The binder covered a mixed surface on a putative restriction endonuclease domain-containing protein from Pseudonocardia. A target helix presented aromatic rings among charged side chains, a neighbouring strand offered a phenylalanine and exposed backbone, and loops bordered both.

Target sequence: MSPSPGSPHRKLSFRLCYLFERARPDDLDVFEAVNVRLGPDRILIPDLAVVDAGPGIDPDAVVWEARHVRLVVGINTAIDRANRQSTADQVKPALYAAAGIGHLLRIDLTAAGPDATGYALRDGRWVETARARPGEELVLDAPVPLTTNLAALLAARRLPG

Starting binder sequence: SILYQQFMRFVRGVEDGEISPEDAEELFERLMKKFKIPPDNPIYKALKKILEKVLEKLKEREQ

The predicted pose of the binder on its target:
């Protein structure tokens, strides 16, 4: 009896969220696919967001204000990039920067495996702070220190202990 | 609500095989802790029943 194959995007999103949850300090939380308000008429939904841990999670809340978001993670498939019509992949990082979000992690799911680049916002610009080509270990420092091999994380049968 | 959205994403991940049944029980407990929902809370019991039904359906499909 074979297990059903899952979406690599969803599997990686969930497992990476789990790693962030294990690694986070008490003053931060992590969520999958939450609404982030970047401006009066602008809401984006990153694959993951690391946010300030508030005075308790409001069960009726539907959006996080950008000032409380410390990291956004975007996971893109080759199909997602091929189907986009314009510079949407370049516009989202600029919108996050304009809203003052301090960290960005971009992961591209390629035929060779997950390809990741981490950025910190410095003087209004994204500065690369981490890089993991397919098969390489990803090492993040802030806002949550995390070391993981994304290809191994995606390939594993179980969550890491 | 964020709780409902997160729970439904979790359940979908279990249904689609992205989260193994072996991991699902631990992850449910972690989710309940994140929202500070103890086992004697009616919300916990209701969500746990939903998870149990999903896991039982997956077991039946694999047979």
């Amino acid at each position: 009896m074979s297990p059903s194959p899952g979406s690599p995007h969803r599997k990686l999103s969930f497992r990476l969220c789990y790693l962030f949850e294990r690694a986070r300090p008490d003053d931060l939380d992590v969520f999958e696919a939450v609404n982030v308000r970047l401006g009066p008429d602008r809401i984006l939904i990153p694959d993951l967001a690391v946010v300030d841990a508030g005075p308790g999670i409001d069960p009726d809340a539907v959006v996080w204000e950008a000032r409380h978001v410390r990291l956004v993670v975007g996971i893109n498939t080759a199909i997602d990039r091929a189907n986009r019509q314009s510079t949407a992949d370049q516009v989202k990082p600029a919108l996050y920067a304009a809203a003052g979000i301090g960290h960005l992690l971009r992961i591209d799911l390629t035929a060779a495996g997950p390809d990741a680049t981490g950025y910190a916002l410095r003087d209004g610009r994204w500065v690369e702070t981490a890089r993991a080509r397919p098969g390489e270990e990803l090492v993040l420092d802030a806002p949550v220190p995390l070391t993981t091999n994304l290809a191994a994380l995606l390939a594993a049968r179980r969550l890491p202990g | 609500s964020i709780l409902y959205q997160q729970f439904m994403r979790f359940v979908r991940g279990v249904e689609d095989g992205e989260i193994s049944p072996e991991d699902a029980e631990e992850l449910f407990e972690r989710l309940m802790k994140k929202f500070k929902i103890p086992p004697d809370n009616p919300i916990y019991k209701a969500l746990k029943k939903i998870l149990e039904k999903v896991l039982e359906k997956l077991k039946e499909r694999e047979q």

The starting binder was a helical miniprotein of 63 residues. Its Ile2, Gln6, Lys34 and Phe35 gathered around target Phe31, while its Ile19 and Leu27 met target Phe14 and Tyr18, respectively. Salt bridges joined binder Arg9 to target Glu32, binder Asp16 to target Arg10, and binder Lys34 to target Glu21.

All structures and effects described here came from computation, not from experiment. Each variant was compared with the parent sequence, meaning the best design up to that point.

## Variant 1: position 18

The swap p.Glu18Asp was predicted to leave binding about the same, so the parent sequence stayed. In the loop after the binder's first helix, Glu18 had only grazed target Gly6, Arg10 and Lys11. The shorter aspartate lay against target Ser7, Arg10 and Phe14 and formed a salt bridge with Arg10, but these added contacts brought no clear benefit.

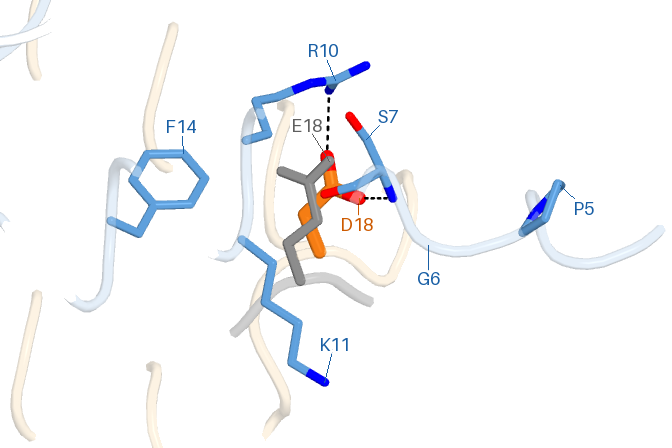
The p.Glu18Asp swap near target Ser7, Arg10 and Phe14, with the old side chain gray, the new one orange and target residues blue. Only one of the repeated predictions is pictured each time, with dashes for its possible hydrogen bonds; the description keeps to bonds found in a majority of the models.

## Variant 2: position 30

The swap p.Arg30Glu was predicted to impair binding and was dropped. Arg30, in the binder's second helix, had just brushed target Arg22, and with glutamate there the binder could not be placed reliably. Reversing the charge near target Glu21 may have introduced repulsion.

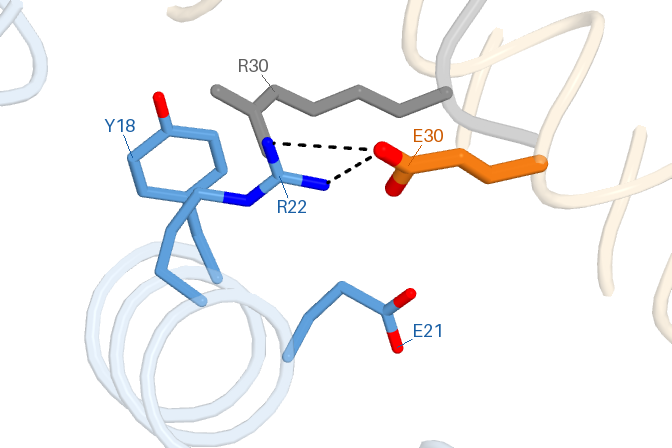
The p.Arg30Glu swap with target Tyr18, Glu21 and Arg22.

## Variant 3: position 19

With p.Ile19Pro, binding was predicted to improve, and the variant became the parent sequence. Both residues rested against target Phe14 from the binder's loop. Proline restricts the backbone, so it may have steadied the loop while preserving a nonpolar contact. Nearby, binder Arg12 no longer sat close to the like-charged target Arg10, and binder Asp16 exchanged its salt bridge with Arg10 for contact with target Pro5.

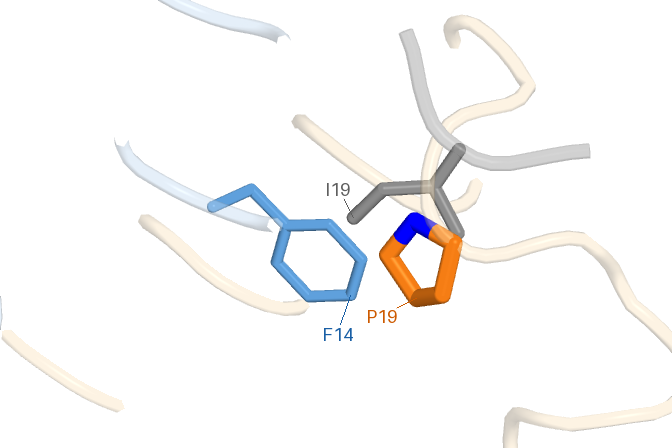
The p.Ile19Pro swap beside target Phe14.

## Variant 4: positions 18 and 35

Together, p.Glu18Trp and p.Phe35Glu were predicted to impair binding severely and were discarded. In the parent sequence, Glu18 made a backbone hydrogen bond to target Arg10, touched Phe14 and paired with Arg15, while binder Phe35, in the second helix, met target Phe31. The variant had no dependable docked position. Replacing a paired acid with a bulky ring, or putting charge into an aromatic contact, could each have been responsible.

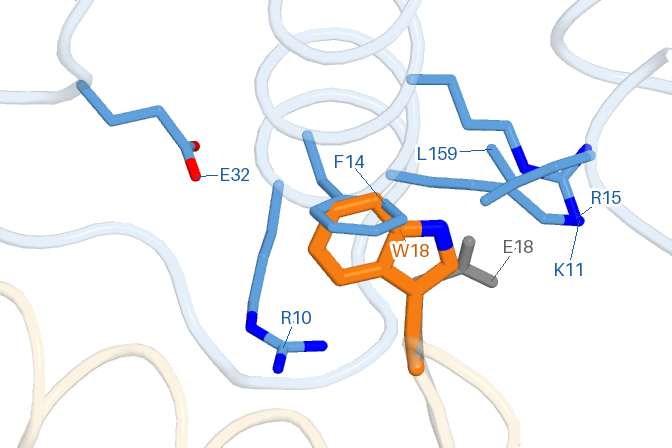
The p.Glu18Trp swap laid onto the earlier design's pose, with target Arg10, Phe14 and Arg15.

## Variant 5: positions 3 and 23

The pair p.Leu3Arg and p.Asp23Glu was also predicted to impair binding greatly, leaving the parent sequence in place. Leu3, in the binder's first helix, had made no consistent target contact, and Asp23, in the second, had only skimmed target Leu159. The new complex was too uncertain to interpret, and those sparse earlier contacts did not explain the loss.

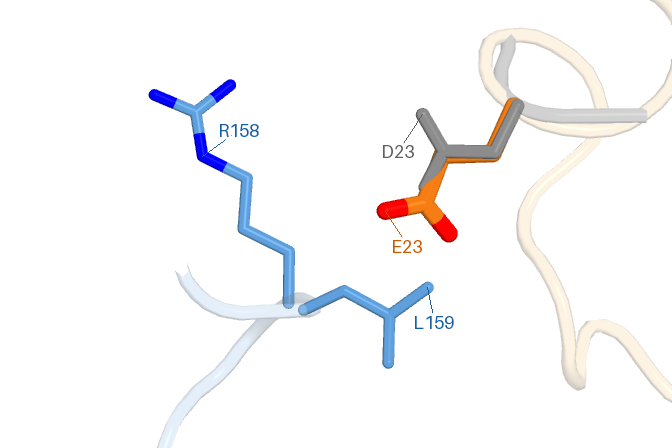
The p.Asp23Glu swap laid onto the earlier design's pose, with target Arg158 and Leu159.

## Variant 6: position 3

On its own, p.Leu3Phe was predicted to impair binding and was not kept. The aromatic ring reached target Pro59, which leucine had not steadily done. Binder Glu18 also gained contact with target Arg15, and binder Lys34 with target Asp29. These gains did not account for the poorer result.

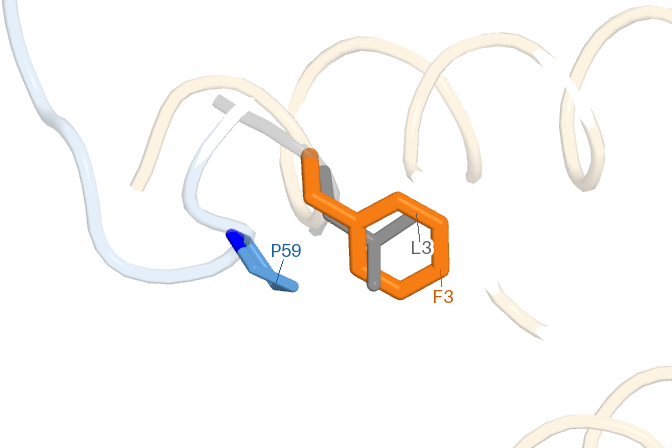
The p.Leu3Phe swap beside target Pro59.

## Variant 7: position 26

No appreciable change in binding was predicted for p.Glu26His, and the parent sequence was retained. Neither side chain at this position in the binder's second helix held a lasting contact with the target, consistent with tolerance for losing the charge.

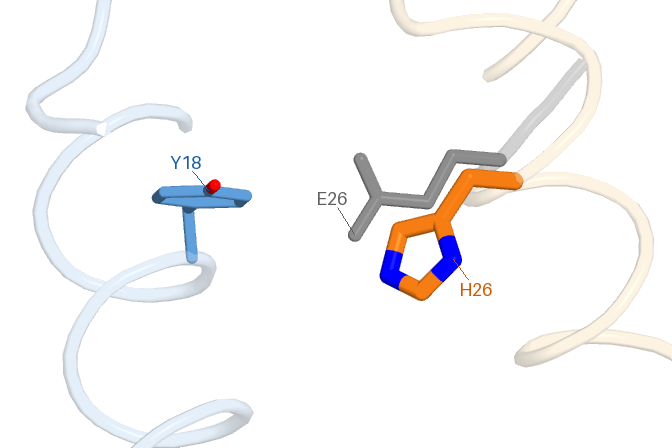
The p.Glu26His swap with target Tyr18.

## Variant 8: position 9

The swap p.Arg9Met left predicted binding essentially unchanged and was not adopted. From the binder's first helix, arginine had both lain against target Glu32 and formed a salt bridge with it. Methionine lost the charge pairing but touched Glu32 and Ala33, suggesting that nonpolar contact with this stretch could substitute for the bridge.

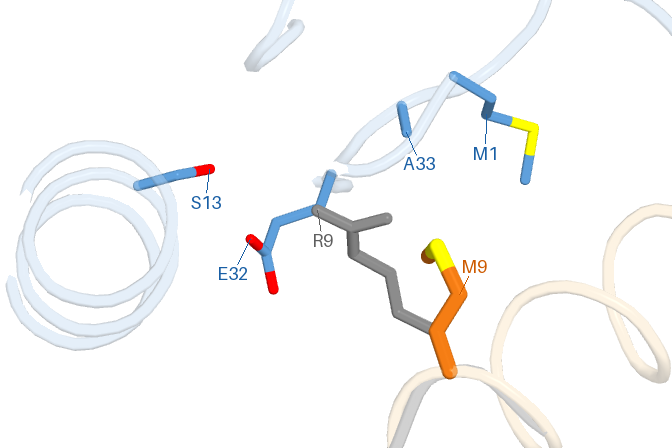
The p.Arg9Met swap with target Glu32 and Ala33.

## Variant 9: position 23

The swap p.Asp23Gln was predicted to improve binding and entered the parent sequence. Like aspartate, glutamine made only glancing contact with target Leu159, though a longer, neutral side chain may have suited that nonpolar neighbour better. Elsewhere, binder Glu18 gained contact with target Arg15 and binder Lys34 with target Asp29, while binder Arg30 approached the like-charged target Arg24. The same two gains had appeared in variant 6, so they were not a sufficient explanation.

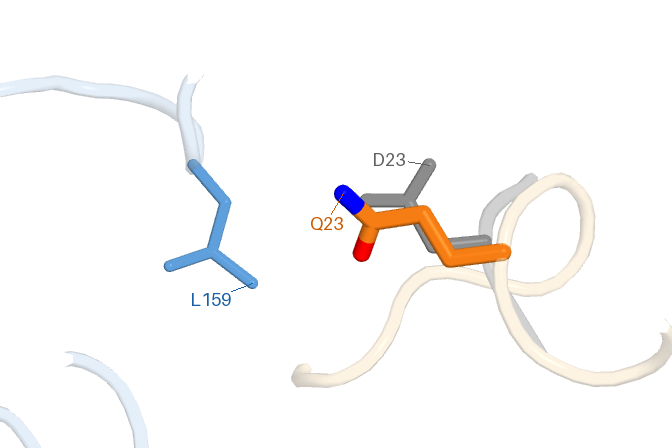
The p.Asp23Gln swap beside target Leu159.

## Variant 10: position 26

Binding was predicted to improve with p.Glu26Asp, which was carried forward. The acid became shorter, but neither version engaged the target consistently. The one interface change was that binder Arg9 no longer lay near the like-charged target Arg10. Less repulsion may have helped, although any effect of the swap was apparently indirect.

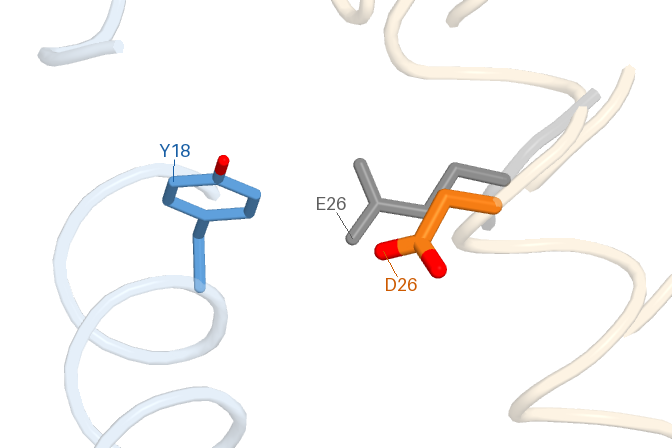
The p.Glu26Asp swap with target Tyr18.

## Variant 11: positions 16 and 30

Combining p.Asp16Ala with p.Arg30Leu was predicted to impair binding, and neither was kept. Alanine preserved the contact of binder position 16 with target Pro5. Arg30 had by now formed a salt bridge and a hydrogen bond with target Glu21, the latter to its backbone, whereas leucine merely touched that residue. Binder Arg9 and Lys34 also came near the like-charged target Arg10 and Arg24, respectively. Losing the Glu21 bonds was a plausible cause, but the swaps were not separated.

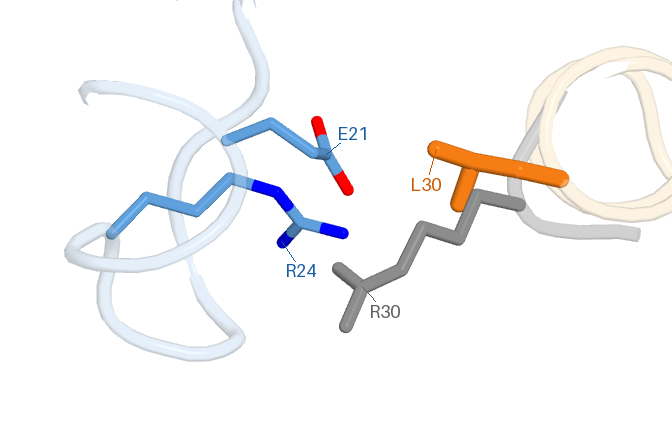
The p.Arg30Leu swap with target Glu21 and Arg24.

## Variant 12: positions 2 and 9

The combination of p.Ile2Leu and p.Arg9Phe was predicted to improve binding and became the parent sequence. At the start of the binder's first helix, Ile2 had contacted target Ala61 through Trp64, with a backbone hydrogen bond to Ala61. Leu2 retained only a backbone bond, now to target Pro59. Phe9 gave up the salt bridge and lay across target Glu32 and Ala33, as methionine had.

Binder Ser1 and Leu3 lost contact with target Asp60 and Pro59, respectively. Farther away, binder Glu18 gained a backbone hydrogen bond with target Leu159, and binder Glu62 a salt bridge with target Arg158. The binder may have settled differently, and neither swap could be credited alone.

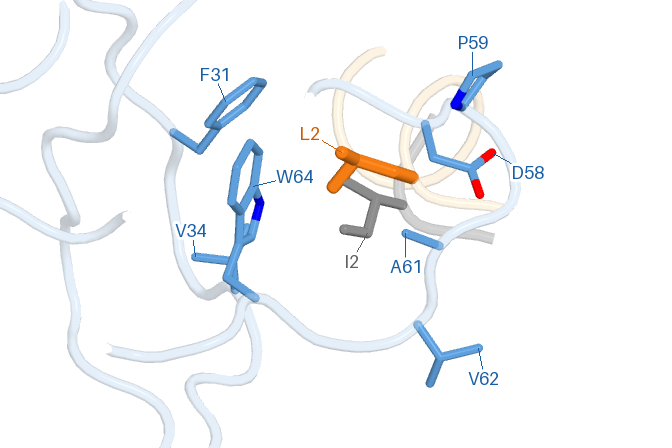
The p.Ile2Leu swap with target Pro59, Ala61, Val62 and Trp64.

## Variant 13: positions 18 and 62

Made together, p.Glu18Ile and p.Glu62Ala were predicted to impair binding sharply and were set aside. Ile18 touched target Phe14, Arg15 and Leu159 but lacked glutamate's salt bridge to Arg15 and backbone bond to Leu159. Ala62, in the binder's third helix, lost the bridge to target Arg158. New contacts from binder Leu3 to target Pro59 and binder Phe35 to target Asp58 evidently did not compensate for removing two acids from a basic region.

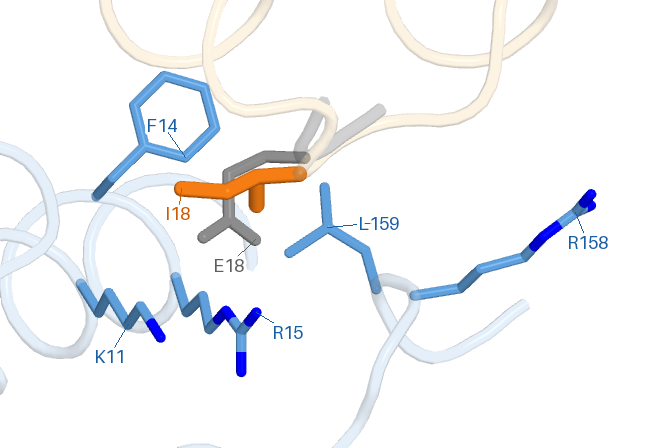
The p.Glu18Ile swap with target Phe14, Arg15 and Leu159.

## Variant 14: position 55

The swap p.Leu55Ile was predicted to impair binding, so leucine stayed. Neither residue made regular contact with the target from the binder's third helix. Binder Leu2 gained contact with target Ala61, but binder Glu18 lost its salt bridge to target Arg15. Isoleucine branches close to the backbone and favors helices less than leucine, so it may have disturbed the binder's own packing.

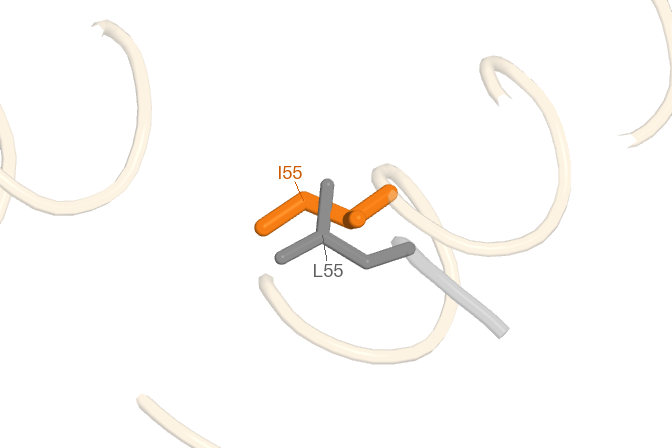
The p.Leu55Ile swap, with no target residue close enough to be drawn.

## Variant 15: position 59

Predicted binding hardly moved with p.Lys59Glu, and the parent sequence stood. Both side chains in the binder's third helix stayed clear of the target, which probably explained why a full charge reversal was tolerated.

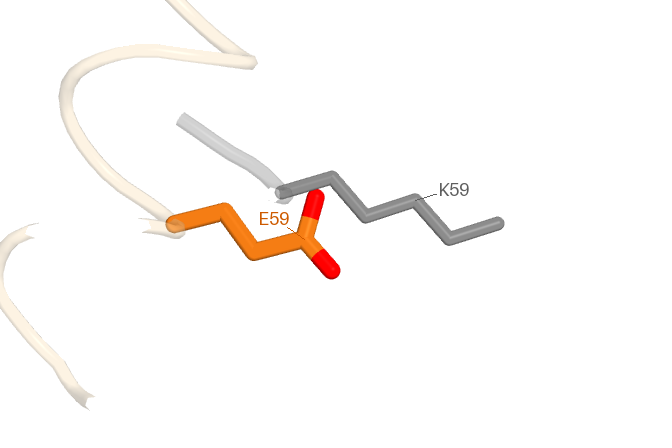
The p.Lys59Glu swap, with no target residue near enough to show.

## Variant 16: position 62

Alone, p.Glu62Ala was predicted to impair binding and was not retained. The salt bridge to target Arg158 disappeared, while binder Ser1 and Leu2 gained contacts with the target loop from Pro59 to Ala61. This supported a role for the bridge. The loss was smaller than in variant 13, suggesting that isoleucine at position 18 had carried its own cost.

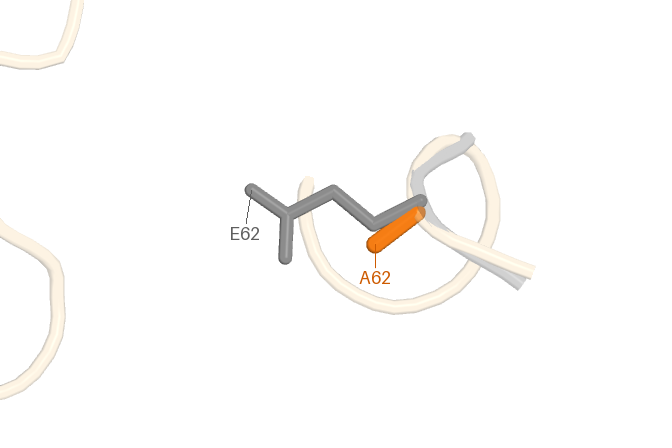
The p.Glu62Ala swap, with the old binder laid onto the new pose and no target residue close enough to be drawn.

## Variant 17: positions 2 and 9

The swaps p.Leu2Arg and p.Phe9Ala were predicted to impair binding heavily and were both discarded. Leu2 had made a backbone bond to target Pro59, and Phe9 had covered target Glu32 and Ala33. No trustworthy arrangement emerged for the variant. A charge beside a largely nonpolar loop, the loss of a broad side chain, or both may have unseated the first helix.

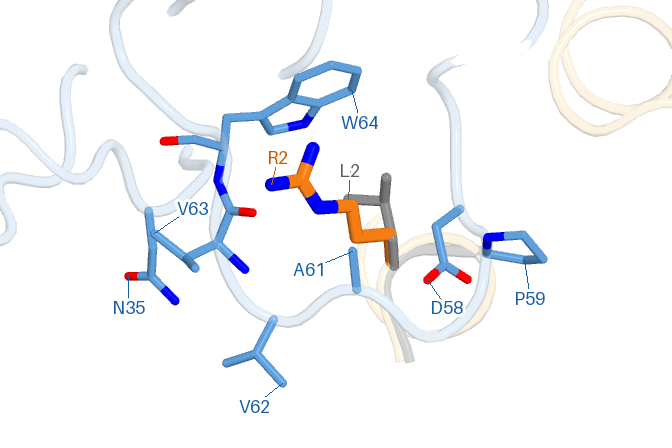
The p.Leu2Arg swap laid onto the earlier design's pose, with target Pro59, Ala61 and Trp64.

## Variant 18: positions 10 and 13

With p.Phe10Leu and p.Gly13Lys, binding was predicted to stay roughly level, and the parent sequence was kept. Both original residues, in the binder's first helix, had lightly touched target Phe14. Leu10 lost that contact, while Lys13 lay along Phe14 and formed a salt bridge with target Glu32. The effects may have cancelled, or both may have been small.

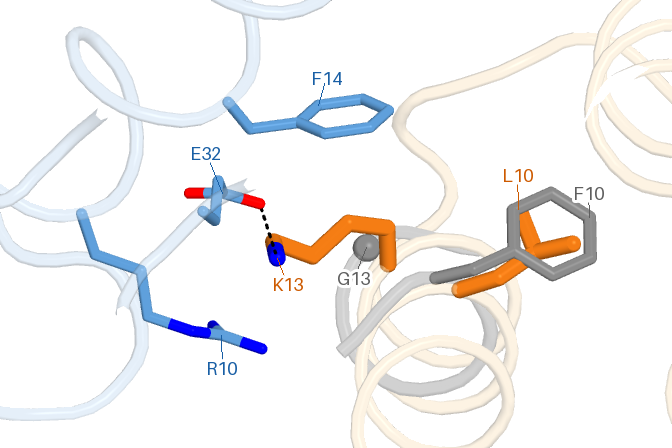
The p.Gly13Lys and p.Phe10Leu swaps with target Arg10, Phe14 and Glu32.

## What the predictions favored

The best design was variant 12, carrying p.Ile2Leu, p.Arg9Phe, p.Ile19Pro, p.Asp23Gln and p.Glu26Asp. It was predicted to bind far better than the starting binder, with a confidently modelled interface.

Final binder sequence: SLLYQQFMFFVRGVEDGEPSPEQAEDLFERLMKKFKIPPDNPIYKALKKILEKVLEKLKEREQ

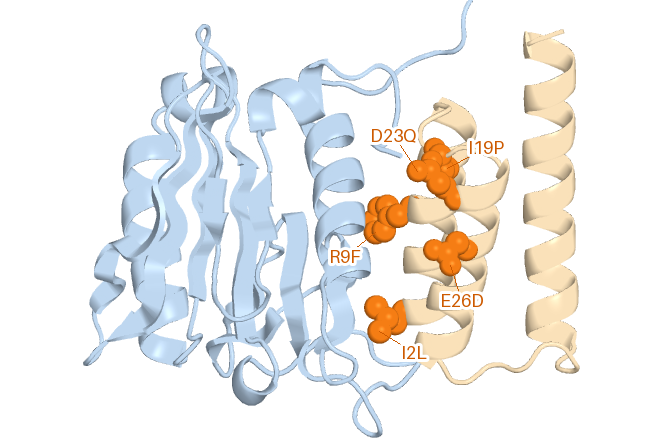
The whole final complex, with the target pale blue, the binder pale orange and side chains differing from the start as orange spheres.

The predictions favored nonpolar cover for the target's rings: binder Pro19 at Phe14, Leu27 at Tyr18, and Phe35 at Phe31, Ile57 and Pro59. Binder position 2 suited an aliphatic residue, and position 9 accepted a large nonpolar one over target Glu32 and Ala33. Neutral Gln23 ultimately hydrogen-bonded to target Tyr18 and the Pro160 backbone. Binder Gln6 and Lys34 bonded to the backbone of target Glu32 and Val30, respectively, although they and Leu27 were never varied.

The favored charges were acids at binder positions 18 and 62, facing target Arg15 and Arg158, and bases at 30 and 34, facing target Glu21. Away from direct contact, aspartate was preferred at binder position 26 and leucine at 55. The predictions argued against an acid at binder position 30, phenylalanine at 3 and alanine at 62. With less certainty, because these came in paired swaps, they also disfavored bulky nonpolar residues at 18, charges at 2, 3 or 35, and alanine at 9.